# Mutating a minibinder against the helicase RecG

The target is the bacterial ATP-dependent DNA helicase RecG.

Target sequence: MRASDQASDQASDQASDQVENNKINEILEFCKTPRSRSEIQDYIGIKSRRYFREKILNPLIKGGLLKLTIPDKPTSPKQKYYSNRK

Starting binder sequence: QPPDDLIVTMTYDDLTKTAQDDLITLGKMMAKVLKKEKGITLTVTPKADGITFTLTIPKGVKNGDEIDDNVEKNLEKIAMNQ

Modelled complex:
Amino acid sequence: MRASDQASDQASDQASDQVENNKINEILEFCKTPRSRSEIQDYIGIKSRRYFREKILNPLIKGGLLKLTIPDKPTSPKQKYYSNRK
Amino acid sequence: QPPDDLIVTMTYDDLTKTAQDDLITLGKMMAKVLKKEKGITLTVTPKADGITFTLTIPKGVKNGDEIDDNVEKNLEKIAMNQ
């Protein structure tokens, strides 16, 4: 099931915050197995590579929610991303 | 304030020599076409086991975001298929 397909019709600010948290949680659950950038981007249905990188992936890494399998080569094409949640 | 031009930096590390050579060749060919057709600059900067591209899309170029995504897609394809 794709994280991006769900009902975003909620009108309240509180519902909007909950939808964003649900999307983040779905990414982190998906990344319990290390995933490539393209796998994560495809999973959440974001078309723009630059938007995904700047607004989704990099903030999750900076916030410590996603880790790198190859931290010394951040832009390696072999790079995968994983969460520490159990 | 963001700049008027769209400037995108794409870095690929941990490349085989073959992938690096292919990216240089494709990057230089794309740079020629982009400059001639759209006035877009694509700078190709090789390094030890990697490469950096700098894409500069001038203000006023139509569909700049789509052009950026297409450039990134083509470059990534080579980097991923090594």

All structures and outcomes described here come from computed predictions of the interface, not from measurements.

## Design 1: P2K, D14N, K62E and D68A

In the starting binder, loop residue Asp14 forms a salt bridge with target Lys73 and a hydrogen bond with target Ser76, while Asp68 in helix 2 pairs with target Arg50. Loop residues Pro2 and Lys62 make no stable contact. The design scores far below the starting sequence, which remains the parent sequence. No reliable complex is predicted, possibly because D14N and D68A remove negative charges that face basic side chains.

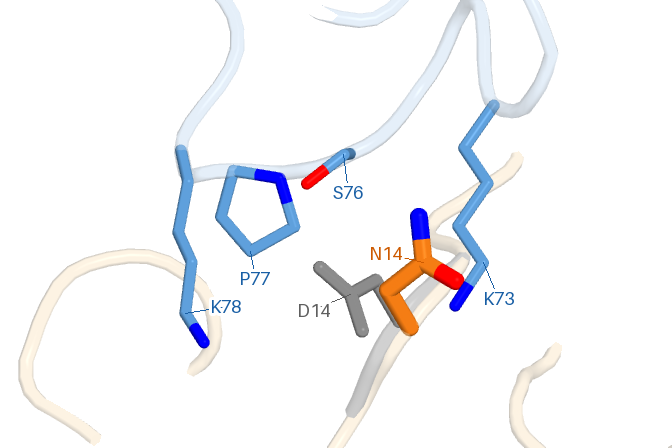
D14N is overlaid on the parent pose near target Lys73 and Ser76, with the old side chain gray, the new one orange and target residues blue. Here and below, any dashes link polar atoms that lie close in one sampled model; the text goes by what most predictions agree on, which may be fewer bonds.

## Design 2: K35I

Isoleucine replaces binder Lys35, a helix 1 residue with no persistent target contact. This mutation is predicted to strengthen binding and joins the parent sequence. Ile35 also stays off the interface, so contacts do not explain the gain.

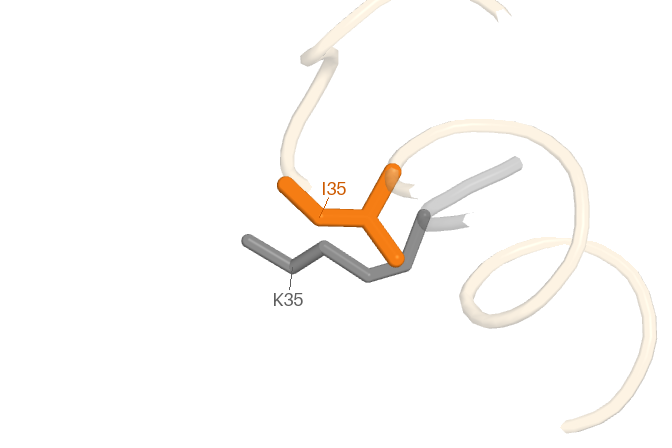
K35I is shown with no target residue close enough to draw.

## Design 3: D69T, E72Q, E76Q and M80W

Along binder helix 2, Asp69 pairs with target Arg49, Glu72 with Arg53, and Glu76 with Arg37 and Arg49, while Met80 rests on target Pro77. The combination is computed to be highly unfavorable and yields no dependable pose. Neutralizing this row of carboxylates probably removes much of the attraction to the target's arginines.

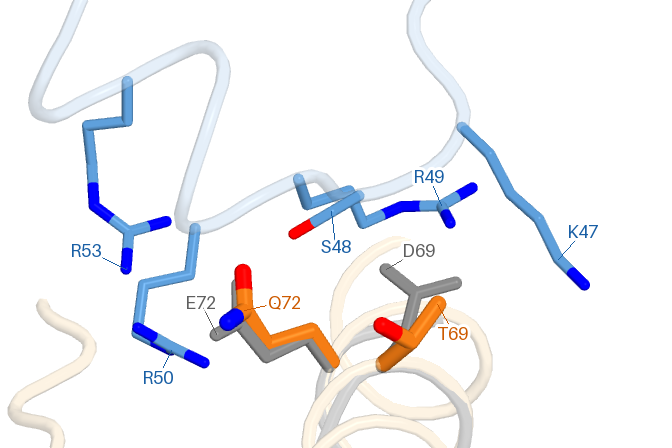
D69T and E72Q are overlaid on the parent pose beside target Arg49, Arg50 and Arg53.

## Design 4: M10I and N63D

Neither Met10, in binder strand 1, nor Asn63, in a loop, steadily touches the target. The design is predicted to bind far better, and both mutations are carried forward. The new residues make no lasting contact either. Branched isoleucine may stabilize the strand, and aspartate may complement the target's positive charge from a distance, but their effects are not separated.

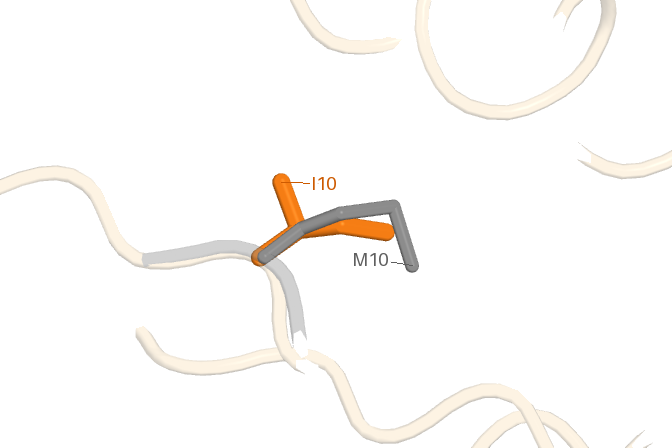
M10I is shown without target residues, none being near enough to draw.

## Design 5: P3S, M29D, D65E and K73D

Binder Pro3 (loop) and Met29 (helix 1) lack stable contacts. In helix 2, Asp65 pairs with target Arg50, and binder Lys73 lies against target Arg49. These mutations are expected to reduce affinity sharply.

Glu65 keeps the salt bridge and adds a hydrogen bond to target Ser48, and Asp73 pairs with Arg49. However, binder Val8 and Asp68 lose their interactions with Arg50, and binder Asp13 loses a hydrogen bond to the backbone of target Thr75. These losses may outweigh the local gains.

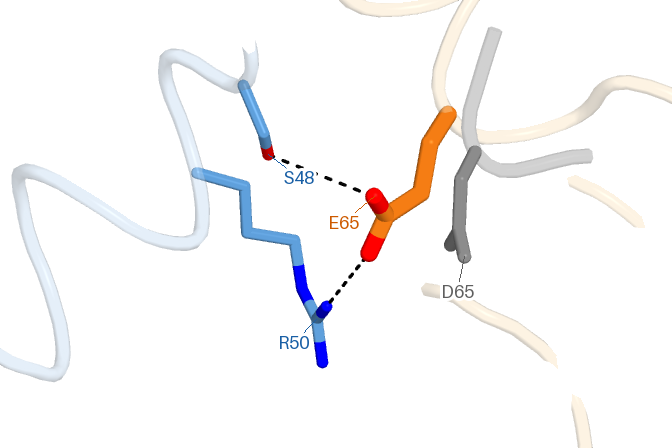
D65E is shown with target Ser48 and Arg50.

## Design 6: K73D

Here the only mutation turns binder Lys73, which leans on target Arg49, into aspartate. The design scores far below the parent sequence. Asp73 forms a salt bridge with Arg49, but binder Asp69 loses its own bridge to that residue, and binder Asp68 loses its bridge to target Arg50. A new charge pair can apparently displace existing ones instead of adding to them.

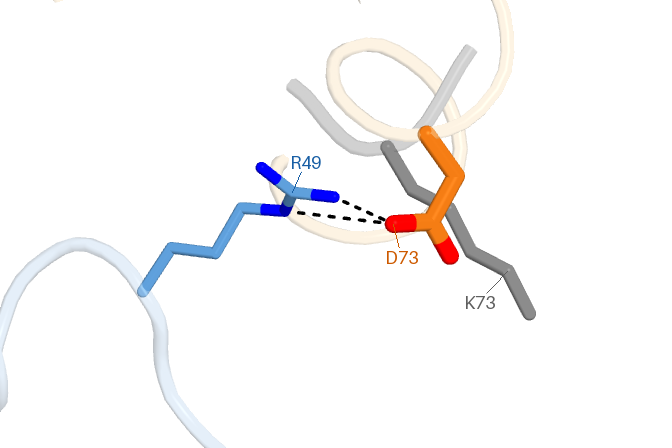
K73D is shown next to target Arg49.

## Design 7: Y12R, D13G, D68I and E76V

In binder strand 1, Tyr12 grazes target Thr75 and Pro77, and Asp13 hydrogen bonds with Thr75 and Ser76. Binder Asp68 pairs with target Arg50, and Glu76 with Arg37 and Arg49. The design is predicted to bind much worse, and its placement is uncertain. Glycine may loosen the strand, while isoleucine and valine cannot form salt bridges.

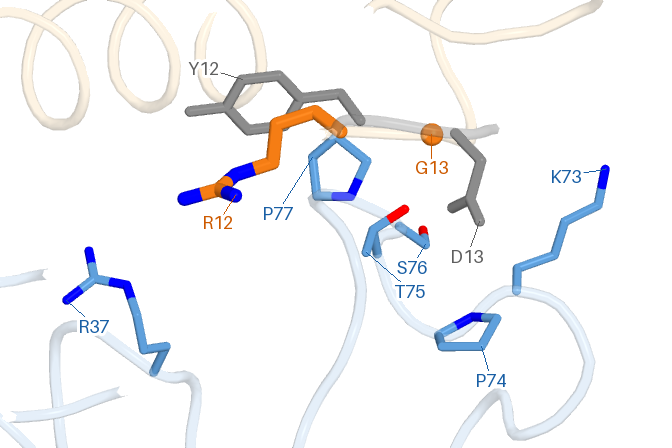
D13G and Y12R are overlaid on the parent pose near target Thr75, Ser76 and Pro77.

## Design 8: D69N and K73D

Binder Asp69 engages both the backbone and the charged group of target Arg49, which binder Lys73 also touches. Mutating the pair is predicted to weaken binding greatly. Asn69 hydrogen bonds to the backbone of target Lys47 and Arg49, and Asp73 takes over the salt bridge. In this background, the rearrangement seems not to repay what is given up.

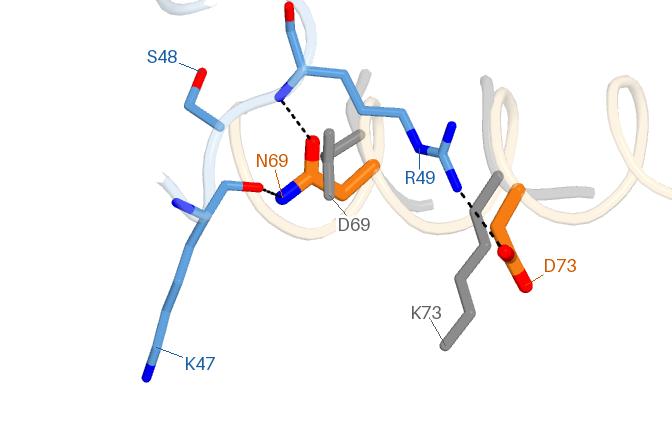
D69N and K73D are shown with target Lys47, Ser48 and Arg49.

## Design 9: V8I, D68S, D69E and A79S

Val8 in binder strand 1 and Asp68 in helix 2 both meet target Arg50. Further along the helix, Asp69 holds target Arg49 and Ala79 touches target Pro77. The result scores far below the parent sequence, with no trustworthy pose. Lost charge, a longer acid and altered packing could each contribute.

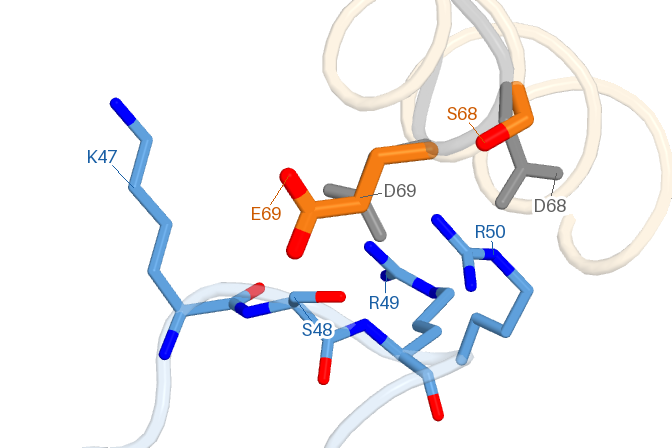
D69E and D68S are overlaid on the parent pose near target Arg49 and Arg50.

## Design 10: D14S, D68L, K73R and E76D

Binder Asp14 contacts target Lys73 and Ser76, while binder Asp68, Lys73 and Glu76 face the target's arginines. A large reduction in affinity is expected from these mutations, and the complex cannot be modelled reliably. Plausibly, removing acids weakens the attraction, and the shorter Asp76 reaches target Arg37 and Arg49 less easily.

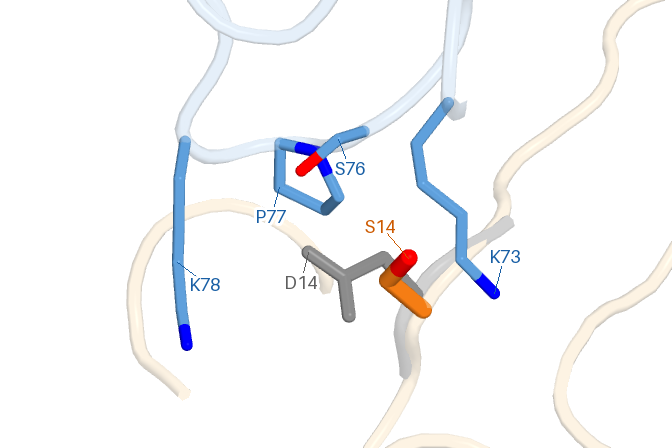
D14S is overlaid on the parent pose beside target Lys73 and Ser76.

## Design 11: K47E, A48K, D65E and K73D

Binder Lys47 (strand 2) and Ala48 (loop) have no steady partners, whereas Asp65 pairs with target Arg50 and binder Lys73 touches target Arg49. The set is computed to be strongly unfavorable. No clear binding arrangement emerges, although K73D, costly alone in this parent sequence, may be partly responsible.

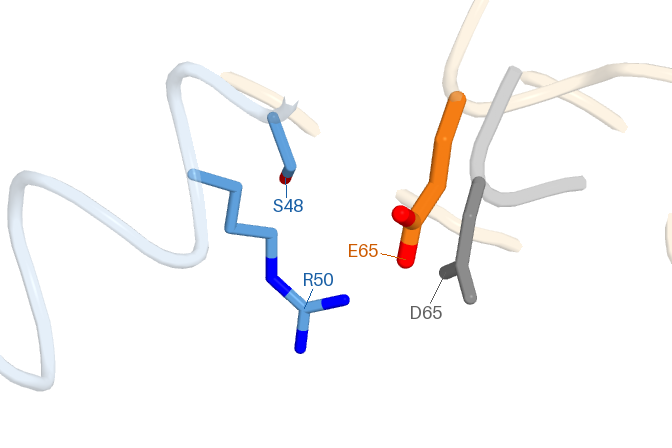
D65E appears alongside target Ser48 and Arg50.

## Design 12: M29S, D69N, K73D and M80L

Binder Met29 lies off the interface, Asp69 and Lys73 meet target Arg49, and Met80 sits against target Pro77. This design is predicted to bind better and becomes the parent sequence.

Asn69 hydrogen bonds to the backbone of target Lys47 and Arg49 and packs against Arg49. Asp73 pairs with that arginine, and Leu80 keeps the Pro77 contact. Binder Glu72 gains a salt bridge to Arg49 and Asp65 now touches target Ser48, although Asp68 loses its bridge to target Arg50.

Because D69N and K73D score poorly together in design 8, the difference lies with M29S, M80L or both. Leucine may seat the helix more favorably against the proline ring, but no design isolates it.

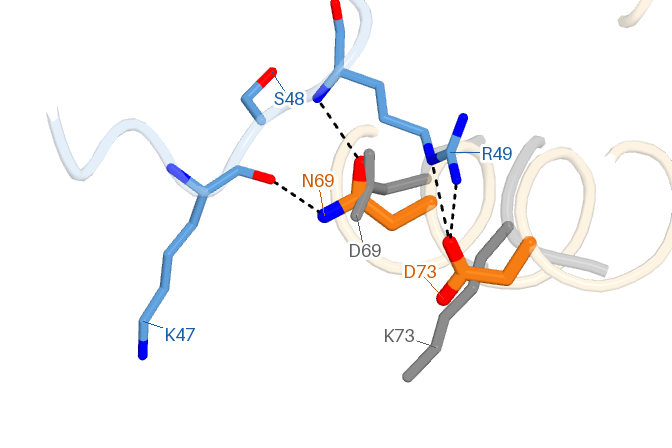
D69N and K73D appear alongside target Lys47, Ser48 and Arg49.

## Design 13: E72Q

Binder Glu72, now paired with target Arg49 and Arg53, becomes glutamine. The mutation is predicted to weaken binding substantially. Gln72 still lies against Arg49, but its salt bridges vanish, as does the contact of binder Asp65 with target Ser48. Since the two side chains are similar in size, charge is probably what matters here.

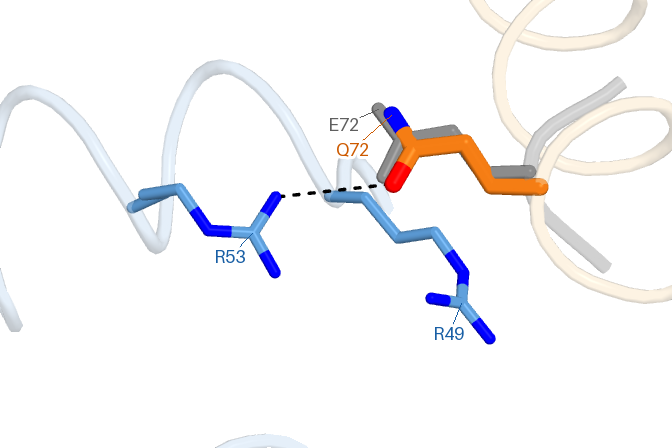
E72Q is shown with target Arg49 and Arg53.

## Design 14: D68E and A79G

Binder Asp68 now only brushes target Arg49, Arg50 and Arg53, while Ala79 touches target Pro77. The design scores far below the parent sequence and has no well-defined pose. Glycine removes a packing methyl group and may destabilize the helix, though a poor fit of the longer Glu68 is also possible.

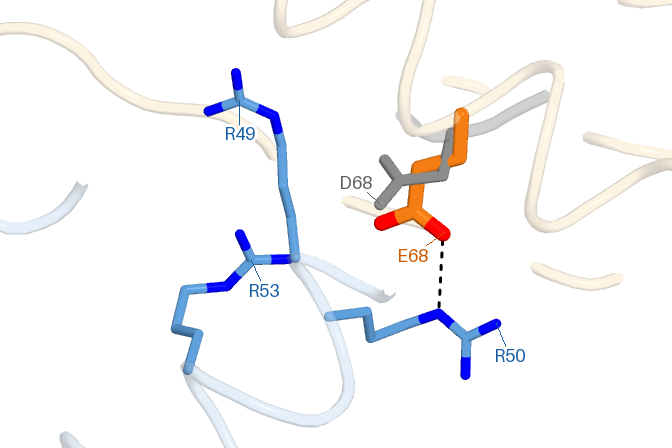
D68E is shown near target Arg49, Arg50 and Arg53.

## Design 15: L6A, D13L, D49Q and E72L

In binder strand 1, Leu6 lies against target Arg50 and Asp13 bonds to target Thr75 and Ser76. Binder loop residue Asp49 pairs with target Lys73, and Glu72 with target Arg49 and Arg53. Together the mutations are expected to reduce affinity greatly. No credible complex is obtained, probably because packing, hydrogen bonds and charge pairs are removed at once.

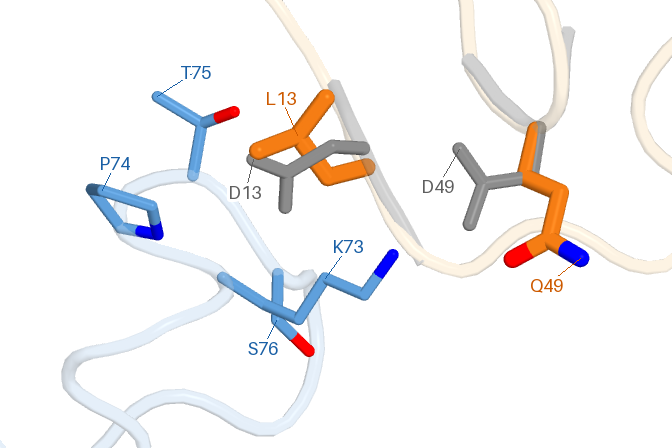
D13L and D49Q are overlaid on the parent pose near target Lys73, Thr75 and Ser76.

## Design 16: E72R

Arginine replaces binder Glu72, the partner of target Arg49 and Arg53. The design is predicted to bind far worse and cannot be placed with confidence. As with E72Q, loss of the carboxylate is the likely cause, perhaps compounded by repulsion between arginines.

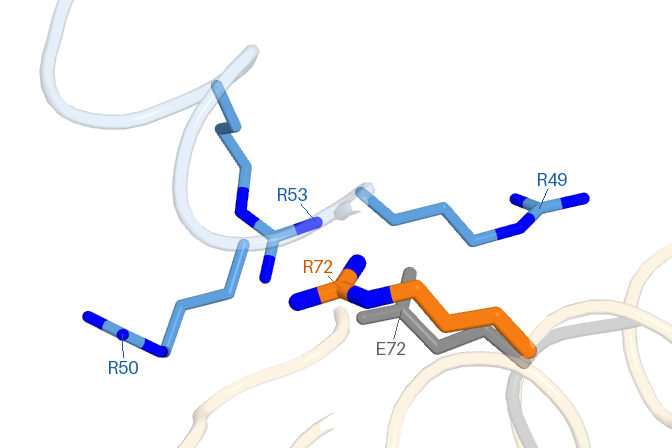
E72R is overlaid on the parent pose beside target Arg49, Arg50 and Arg53.

## What the target asks of a binder

Design 12 is the best overall and scores far above the start. It carries M10I, M29S, K35I, N63D, D69N, K73D and M80L.

Final binder sequence: QPPDDLIVTITYDDLTKTAQDDLITLGKSMAKVLIKEKGITLTVTPKADGITFTLTIPKGVKDGDEIDNNVEDNLEKIALNQ

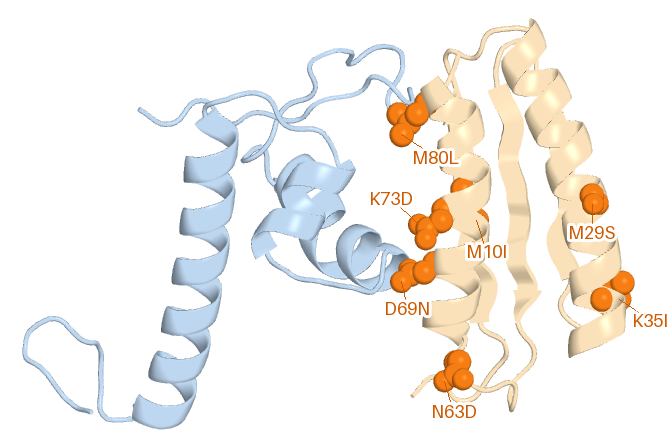
The final complex shows the target in pale blue, the binder in pale orange and side chains that differ from the start as orange spheres.

The predictions favor an acidic face on binder helix 2, with Asp65 opposite target Arg50, Glu76 opposite Arg37 and Arg49, and, most clearly, Glu72 opposite Arg49 and Arg53. Binder Asn69 and Asp73 are favored only in the company of Ser29 and Leu80.

Against the target loop, the predictions favor hydrogen bonding by binder Asp13 and Asp14, and an acid at binder position 49 for target Lys73. Nonpolar side chains complete the modelled interface: binder Leu6 and Val8 on target Arg50, and binder Leu15, Ala79 and Leu80 on target Pro77. Mutations away from the interface can also help.

The predictions disfavor neutralizing or reversing binder Glu72 and introducing K73D alone. They also disfavor stripping several interface acids or placing glycine at binder position 13 or 79, although that evidence comes only from combined mutations.